Side chains at a minibinder interface with the tape measure chaperone

A tyrosine stands out on the helical face of our target, the tape measure chaperone: side chains from two helices of an 86-residue minibinder converge on it. All structures and effects on binding described here are computed estimates, untested by experiment.

Target sequence: MAKFNFVLGQLPDFKLPVTFTMPNGEDATIIFTVRHLSSKEVQDMYTKQGEMNDSDFITKIASGWNLEEEFNEENARKLVQYYPSAAYNLTATYIKALAGHRAKN

Starting binder: MSEEEKEQEEREFVAYFIARNAMSILRDMIKNNAPIELINVMFEFVKKAMKRIKKGEPRVYEILKEPFEELEKEYKEHVKEWEASQ

The predicted pose of the binder on its target:
């Protein structure tokens, strides 16, 4: 019986805890549900298409979050507007996770 | 200290740690030979952060400028090495 099959193609979404510092100096964490995009897909999205605004990037790499607000483009724009450090740390944390960095480093 | 000075210092604090964290991640990715596509994305992210900091938090920019320039050299050398190995 084959117990270990390598599946080529799209991998399932995964949870990504993103910690960021709020303007008042306190830390907060949002848990995103993110898509397991390929390295090339992320590169094409981020670097080859010119500047993508931060909220567009969020909606392309994520499918949800643990906030009470609905995950959608309008609320992603609000997140960037009120908590830009969350948007920046999401991007950095996501790229690190795709690269295989261990979370505790 | 005025309210405006407090708000600027809070923005500077946040900007510093965003950029420093991003540069640390990029340096680790280069060291660990992460996929080149992700290294390219992380470098563009760091560049975008530094442009924003130069405009909005110039005192933070002056602190991070030399570390960023050294990292940029490391990145460019890494890309050349990667291209040569293909």
């Amino acid at each position: 019986m084959a117990k270990f099959n390598f599946v080529l193609g799209q991998l399932p979404d995964f949870k990504l805890p993103v910690t960021f510092t709020m303007p008042n100096g306190e830390d907060a964490t949002i848990i995103f549900t993110v898509r397991h995009l390929s390295s090339k897909e992320v590169q094409d999205m981020y670097t080859k298409q010119g500047e993508m605004n931060d909220s567009d990037f969020i909606t392309k790499i994520a499918s949800g979050w643990n906030l009470e607000e609905e995950f959608n483009e309008e609320n992603a724009r609000k997140l960037v507007q009120y908590y830009p450090s969350a948007a920046y740390n999401l991007t950095a944390t996501y790229i690190k996770a795709l690269a295989g960095h261990r979370a505790k480093n | 200290m005025s309210e405006e000075e407090k708000e600027q210092e809070e923005r500077e604090f946040v900007a510093y740690f965003i950029a420093r964290n991003a540069m640390s991640i990029l340096r680790d990715m280069i060291k660990n030979n992460a996929p080149i596509e992700l290294i390219n994305v992380m470098f563009e992210f760091v560049k975008k952060a530094m442009k924003r900091i130069k405009k909005g938090e110039p005192r933070v920019y002056e602190i991070l400028k030399e570390p960023f320039e050294e990292l940029e050299k490391e990145y460019k050398e890494h890309v050349k090495e990667w291209e040569a190995s293909q």

That tyrosine is target Tyr88, met by binder Ile18 from helix 1 and Phe45 and Arg52 from helix 2. The site continues across a nonpolar patch at target Ala92, Ile95, Leu98 and Ala99, and also takes in Ser39, Gln43, Tyr46 and Asp54. Each step alters the working design, meaning the best so far, and is compared with it.

Step 1. In the presence of Phe45→Asp/Ala49→Gly, predicted binding is greatly diminished. Binder Phe45 lies against target Tyr46, Tyr88, Thr91 and Ala92, while Ala49 has no stable partner. The variant cannot be placed reliably. Burying a carboxylate is probably costly, and glycine may loosen helix 2, but the two effects are not separated.

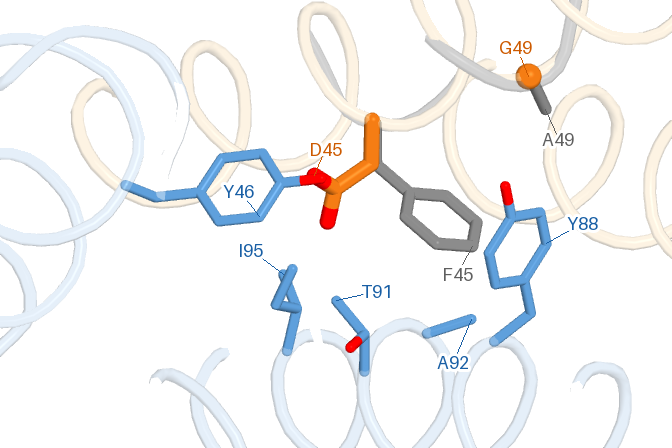
Phe45→Asp/Ala49→Gly overlaid on the earlier pose, with old side chains gray, new ones orange, and target residues, including Tyr46 and Tyr88, blue. The close-ups each come from a single predicted structure, whose polar contacts are dashed; the text follows the consensus of the predictions, so the two can differ.

Step 2. With Glu37→Arg/Met42→Glu, binding is expected to fall sharply. On binder helix 2, Glu37 rests against target Ser39 and Gln43, and Met42 covers target Ala92 and Ile95. No dependable complex emerges afterward. Either the charge reversal or the new charge against a nonpolar surface could be responsible.

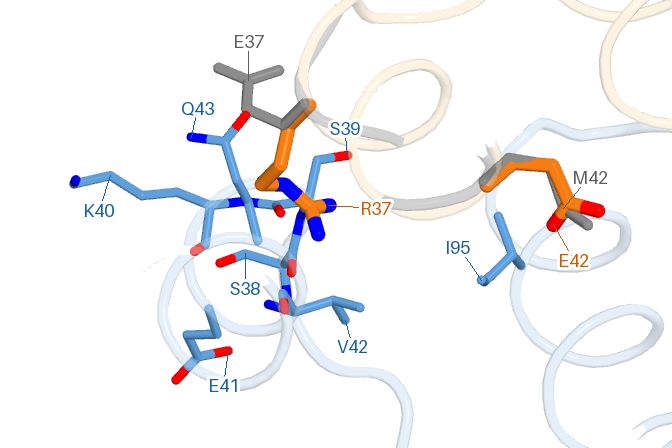
Glu37→Arg/Met42→Glu overlaid on the earlier pose, near target Ser39, Lys40, Gln43 and Ile95.

Step 3. On this prediction, Met29→Glu/Arg52→Lys would make binding much weaker. Met29, on binder helix 1, touches target Ile95 and Ala99, while Arg52 forms a salt bridge with target Asp54 and a hydrogen bond to Tyr88. The new contacts are uncertain, though glutamate seems a poor match for methionine's nonpolar partners.

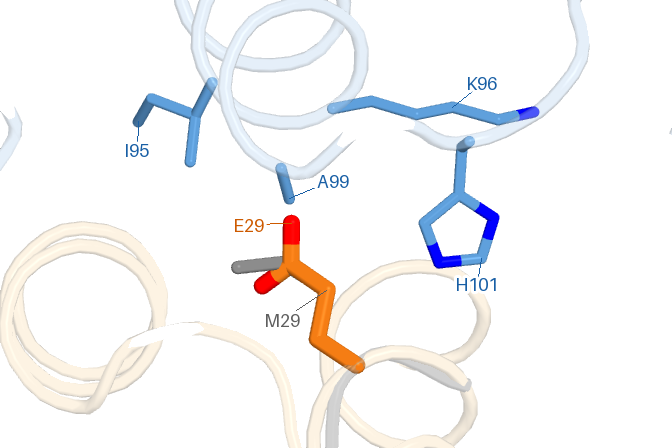
Met29→Glu overlaid on the earlier pose, beside target Ile95, Lys96 and Ala99.

Step 4. Glu44→Leu/Arg52→Lys is a predicted improvement. On helix 2, Leu44 leans on target Tyr46 as glutamate does, and may suit the aromatic ring better. Lys52 keeps the bonds to target Asp54 and Tyr88 but no longer packs against the tyrosine, and binder Met29 loses target Ala99. Since lysine is tolerated here, Met29→Glu becomes the likelier liability in step 3. Both substitutions enter the working design.

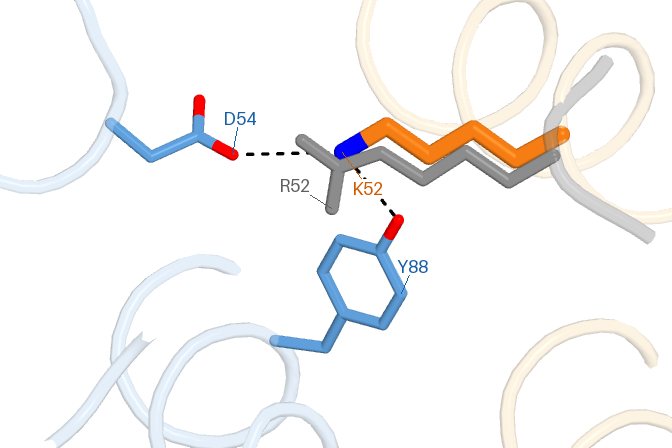
Arg52→Lys with target Asp54 and Tyr88.

Step 5. In the presence of Met42→Val/Lys48→Glu, modeled binding is severely diminished. In the working design, binder Lys48 pairs with target Asp54, and Met42 reaches target Ala92 and Ile95. The variant's placement is unresolved. Glutamate would plausibly repel the aspartate, and valine may be too short to replace methionine.

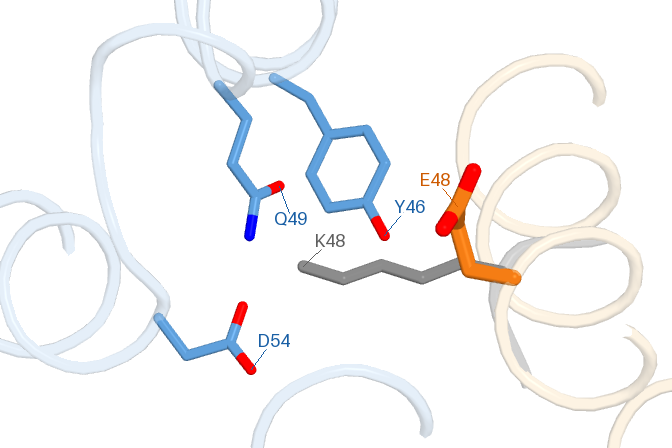
Lys48→Glu overlaid on the earlier pose, with target Tyr46, Gln49 and Asp54.

Step 6. Once Leu38→His is made, binding is expected to decrease steeply. Binder Leu38, early in helix 2, nestles among target Ser39, Ile95, Leu98 and Ala99. This substitution alone leaves no trustworthy bound arrangement, suggesting that a flat, polar ring fits these largely aliphatic surroundings poorly.

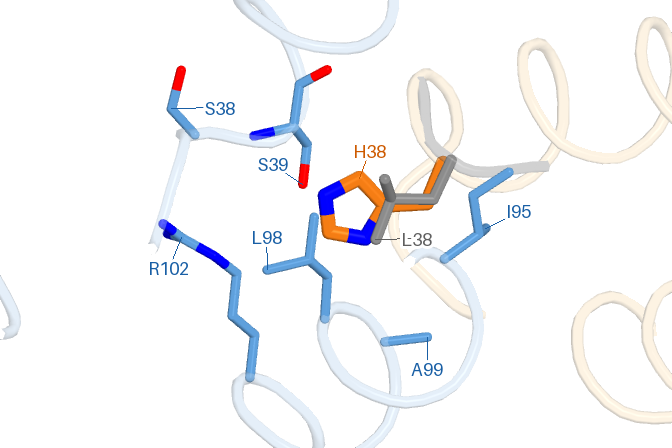
Leu38→His overlaid on the earlier pose, among target Ser39, Ile95, Leu98 and Ala99.

Step 7. Pro35→Glu/Phe45→Gln would, as modeled, make binding weaker. In the binder loop, Pro35 only grazes target Ser39, whereas Glu35 hydrogen-bonds to it and reaches target Arg102. Gln45 adds hydrogen bonds to target Tyr46 and Tyr88 but lacks phenylalanine's contact with Ala92. Losing the ring may outweigh the new bonds, or the loop may need proline's rigidity.

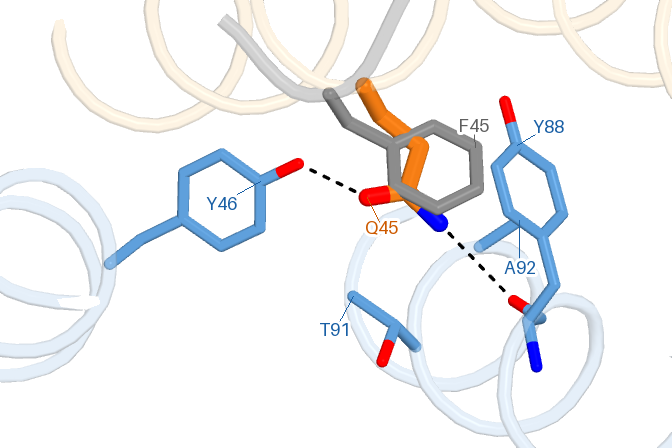
Phe45→Gln with target Tyr46, Tyr88, Thr91 and Ala92.

Step 8. Glu37→Gln/Leu38→Met is a large predicted regression. Binder Glu37 now lies against target Lys40 as well as Ser39 and Gln43, so neutralizing it may remove an attraction. Methionine offers target Ile95 and Leu98 a flexible chain in place of a branched one. Conservative as both look, the resulting complex is uncertain.

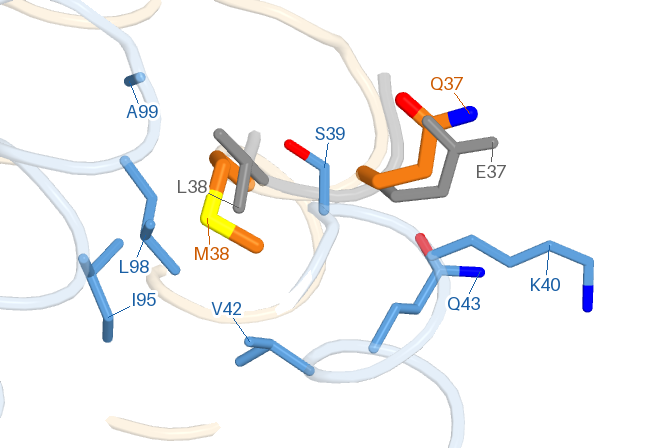
Glu37→Gln/Leu38→Met with target Ser39, Lys40, Gln43, Ile95 and Leu98.

Step 9. In the presence of Phe45→Trp, computed binding is much diminished. Binder Phe45 fits against target Tyr88, Thr91 and Ala92, but the tryptophan variant finds no convincing fit. Aromatic character alone seems insufficient, and the double ring is probably too bulky.

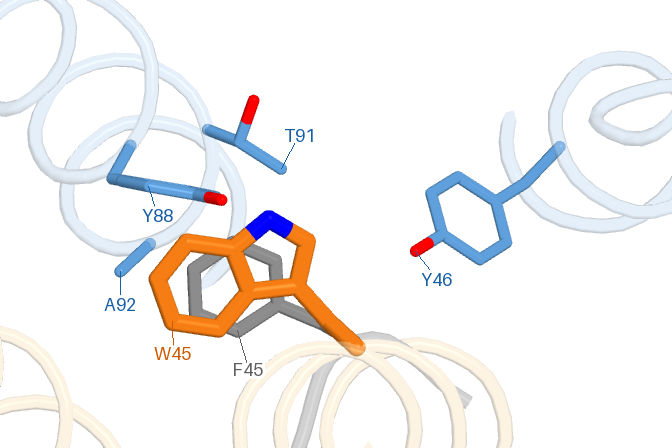
Phe45→Trp with target Tyr46, Tyr88, Thr91 and Ala92.

Step 10. With Glu37→Val, binding is expected to drop far below that of the working design. Here binder position 37 is tested alone, and its contacts with target Ser39, Lys40 and Gln43 give way to an ill-defined interface. Short, uncharged valine likely suits this polar patch poorly, and it also favors helices less.

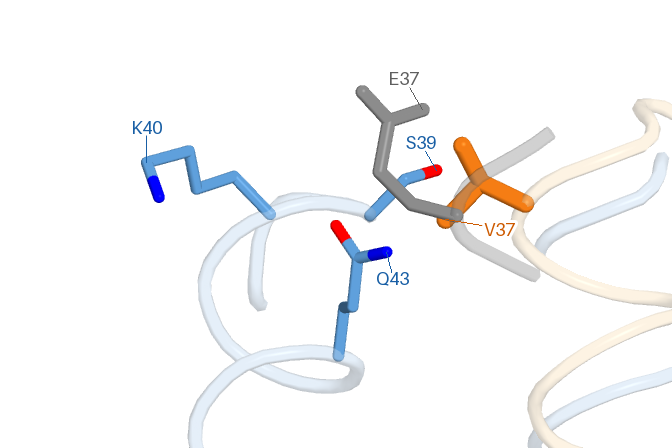
Glu37→Val with target Ser39, Lys40 and Gln43.

Step 11. On this prediction, Val41→Leu would make binding far weaker. Binder Val41 sits on helix 2 amid target Val42, Gln43, Tyr46 and Ile95. Leucine is also nonpolar, yet the variant cannot be docked with confidence. The space apparently has little room for an extra carbon and a shifted branch point.

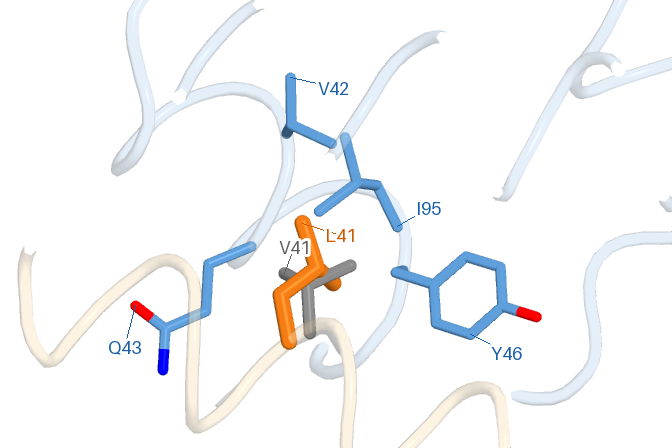
Val41→Leu with target Val42, Gln43, Tyr46 and Ile95.

Step 12. Glu37→Leu/Lys48→Tyr registers as a major setback in predicted binding. Helix 2 gives up both the acid beside target Lys40 and the base paired with target Asp54, and no replacement contacts can be assigned. Lost charge complementarity at either end is a reasonable explanation.

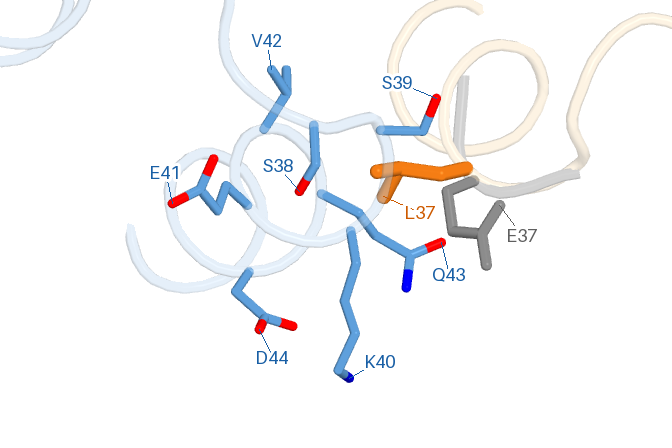
Glu37→Leu overlaid on the earlier pose, near target Ser39, Lys40 and Gln43.

Step 13. In the presence of Val46→Thr, modeled binding appears enhanced. Neither side chain at this helix 2 position touches the target consistently. Elsewhere, binder Pro35 gains contact with target Arg102, and binder Glu37 loses target Lys40. These shifts do not clearly explain the gain. Thr46 joins the working design.

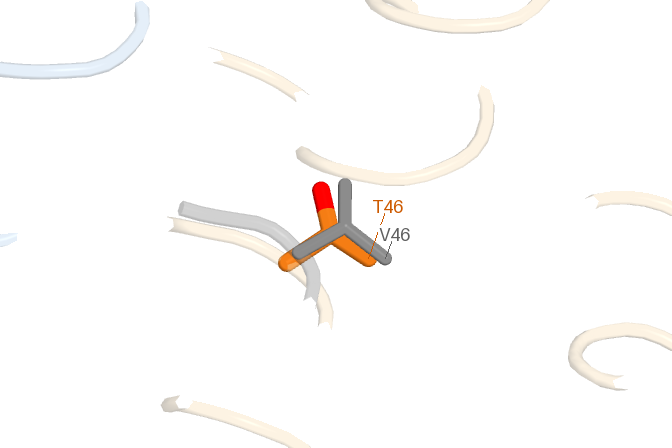
Val46→Thr on the binder, with no target residue near enough to draw.

Step 14. Once Ile18→Asp/Phe45→His is made, binding is expected to increase greatly. Where binder Ile18 simply rests on target Ser85 and Tyr88, Asp18 hydrogen-bonds to Ser85 and Asn89 while still touching Tyr88. Binder His45 preserves phenylalanine's packing and adds a hydrogen bond to target Tyr46, plus backbone-mediated ones with Tyr88. Binder Val14, Ala22 and Glu37 pick up target Thr21, Tyr88 and Lys40, respectively, although binder Lys52 loses its bonds to Asp54 and Tyr88. Histidine may succeed by combining a compact ring with polar atoms, but its share cannot be separated from aspartate's. Both are carried forward.

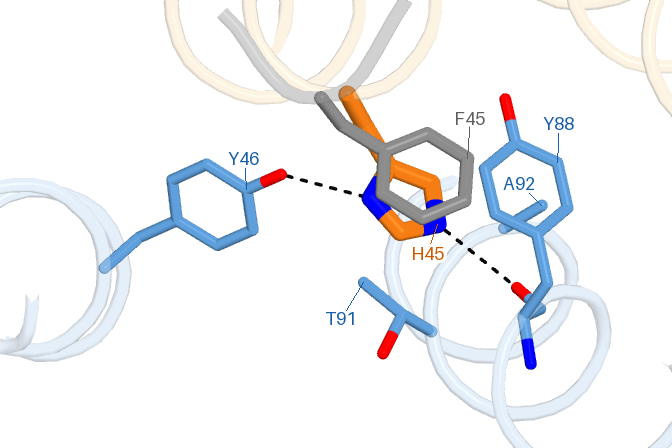
Phe45→His with target Tyr46, Tyr88, Thr91 and Ala92.

Step 15. Glu37→Lys/Leu38→Ala would, by this estimate, make binding much weaker. The bound geometry becomes unreliable, so we reason from the old contacts. Lysine would put a positive charge beside target Lys40, and alanine probably cannot fill leucine's place against target Ile95, Leu98 and Ala99.

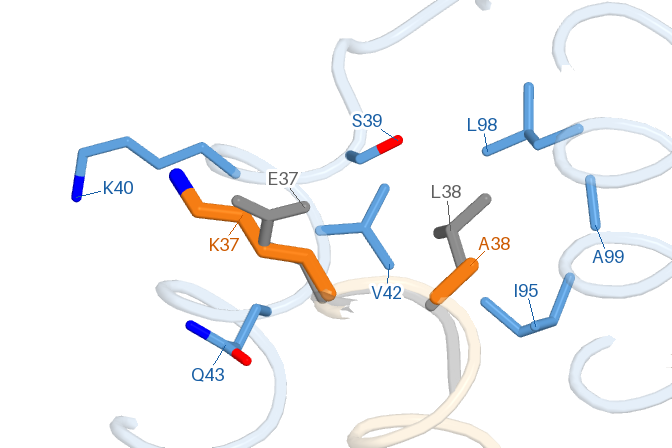
Glu37→Lys/Leu38→Ala overlaid on the earlier pose, with target Lys40, Gln43, Ile95 and Leu98.

Step 16. Glu10→Asp/Phe17→Tyr brings essentially no predicted change. On helix 1, the shorter Asp10 only brushes target Pro23, which Glu10 packs against, while Tyr17 makes a faint contact with target Thr21 that Phe17 lacks. This edge of the interface seems tolerant. The working design stays as it is.

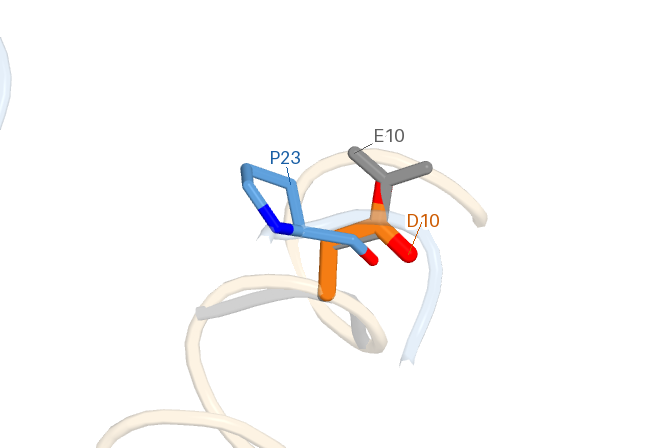
Glu10→Asp with target Pro23.

Step 17. In the presence of Val41→Arg, predicted binding is drastically diminished. A long, charged side chain replaces the small one enclosed by target Val42, Gina-free nonpolar Ile95, Gln43 and Tyr46, and no credible complex results. As in step 11, crowding is a likely cause, perhaps compounded here by buried charge.

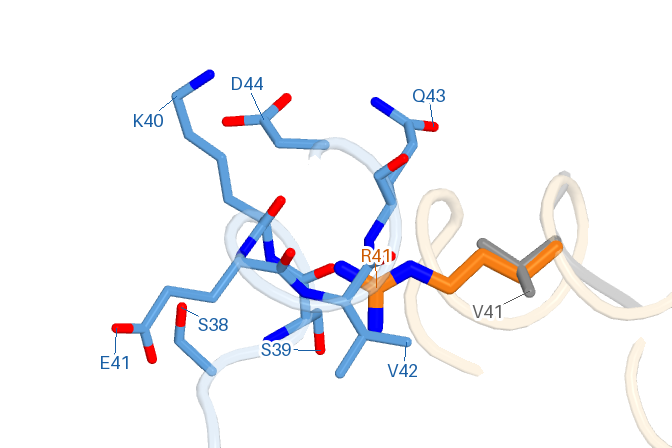
Val41→Arg overlaid on the earlier pose, near target Ser39, Val42 and Gln43.

Step 18. With Leu38→Ala/Thr46→Asn, binding is expected to decline heavily. Binder Leu38 is well seated against target Ile95, Leu98 and Ala99, whereas Thr46 merely skims target Tyr88. The variant's interface is undetermined. Lost leucine packing would agree with the other substitutions at position 38, but asparagine may also destabilize helix 2.

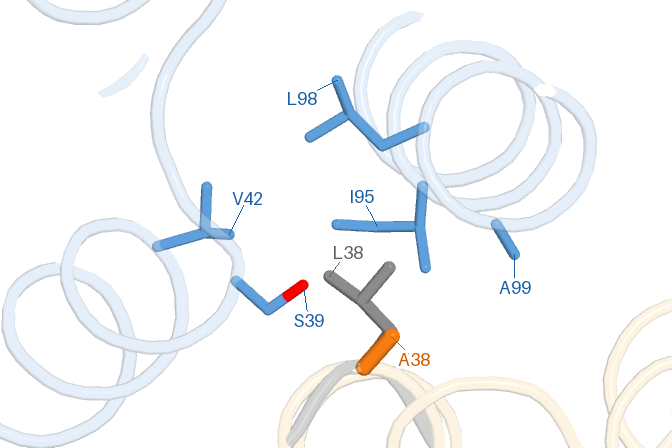
Leu38→Ala overlaid on the earlier pose, with target Ser39, Ile95, Leu98 and Ala99.

The best design overall is that of step 14, carrying Ile18→Asp/Glu44→Leu/Phe45→His/Val46→Thr/Arg52→Lys. It is predicted to bind far better than the start, and its interface is modeled with confidence.

Final binder: MSEEEKEQEEREFVAYFDARNAMSILRDMIKNNAPIELINVMFLHTKKAMKKIKKGEPRVYEILKEPFEELEKEYKEHVKEWEASQ

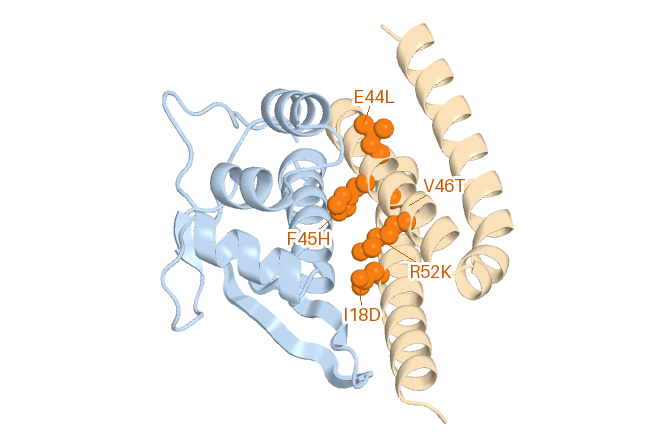
The whole final complex, with the target pale blue, the binder pale orange, and side chains that differ from the start as orange spheres.

What does this target want from a binder? The predictions favor a closely fitted nonpolar core on helix 2: leucine at 38 and valine at 41, probably supported by Met42 and, from helix 1, Met29, all meeting target Ile95. They favor flanking that core with complementary charges, binder Glu37 by target Lys40 and binder Lys48 by target Asp54, though Lys48 is never tested alone.

Around target Tyr88, the preferred combination is a compact, hydrogen-bonding ring, binder His45, with a short acid, Asp18, reaching target Ser85 and Asn89. Binder Leu44 against target Tyr46 is favored together with Lys52, and binder Thr46 helps for reasons that remain unclear. The models argue against larger side chains at binder positions 41 and 45, against replacing Leu38 or Glu37, and, less directly, against acids facing the target's nonpolar patch. Extra hydrogen bonds appear most useful when the existing packing is preserved.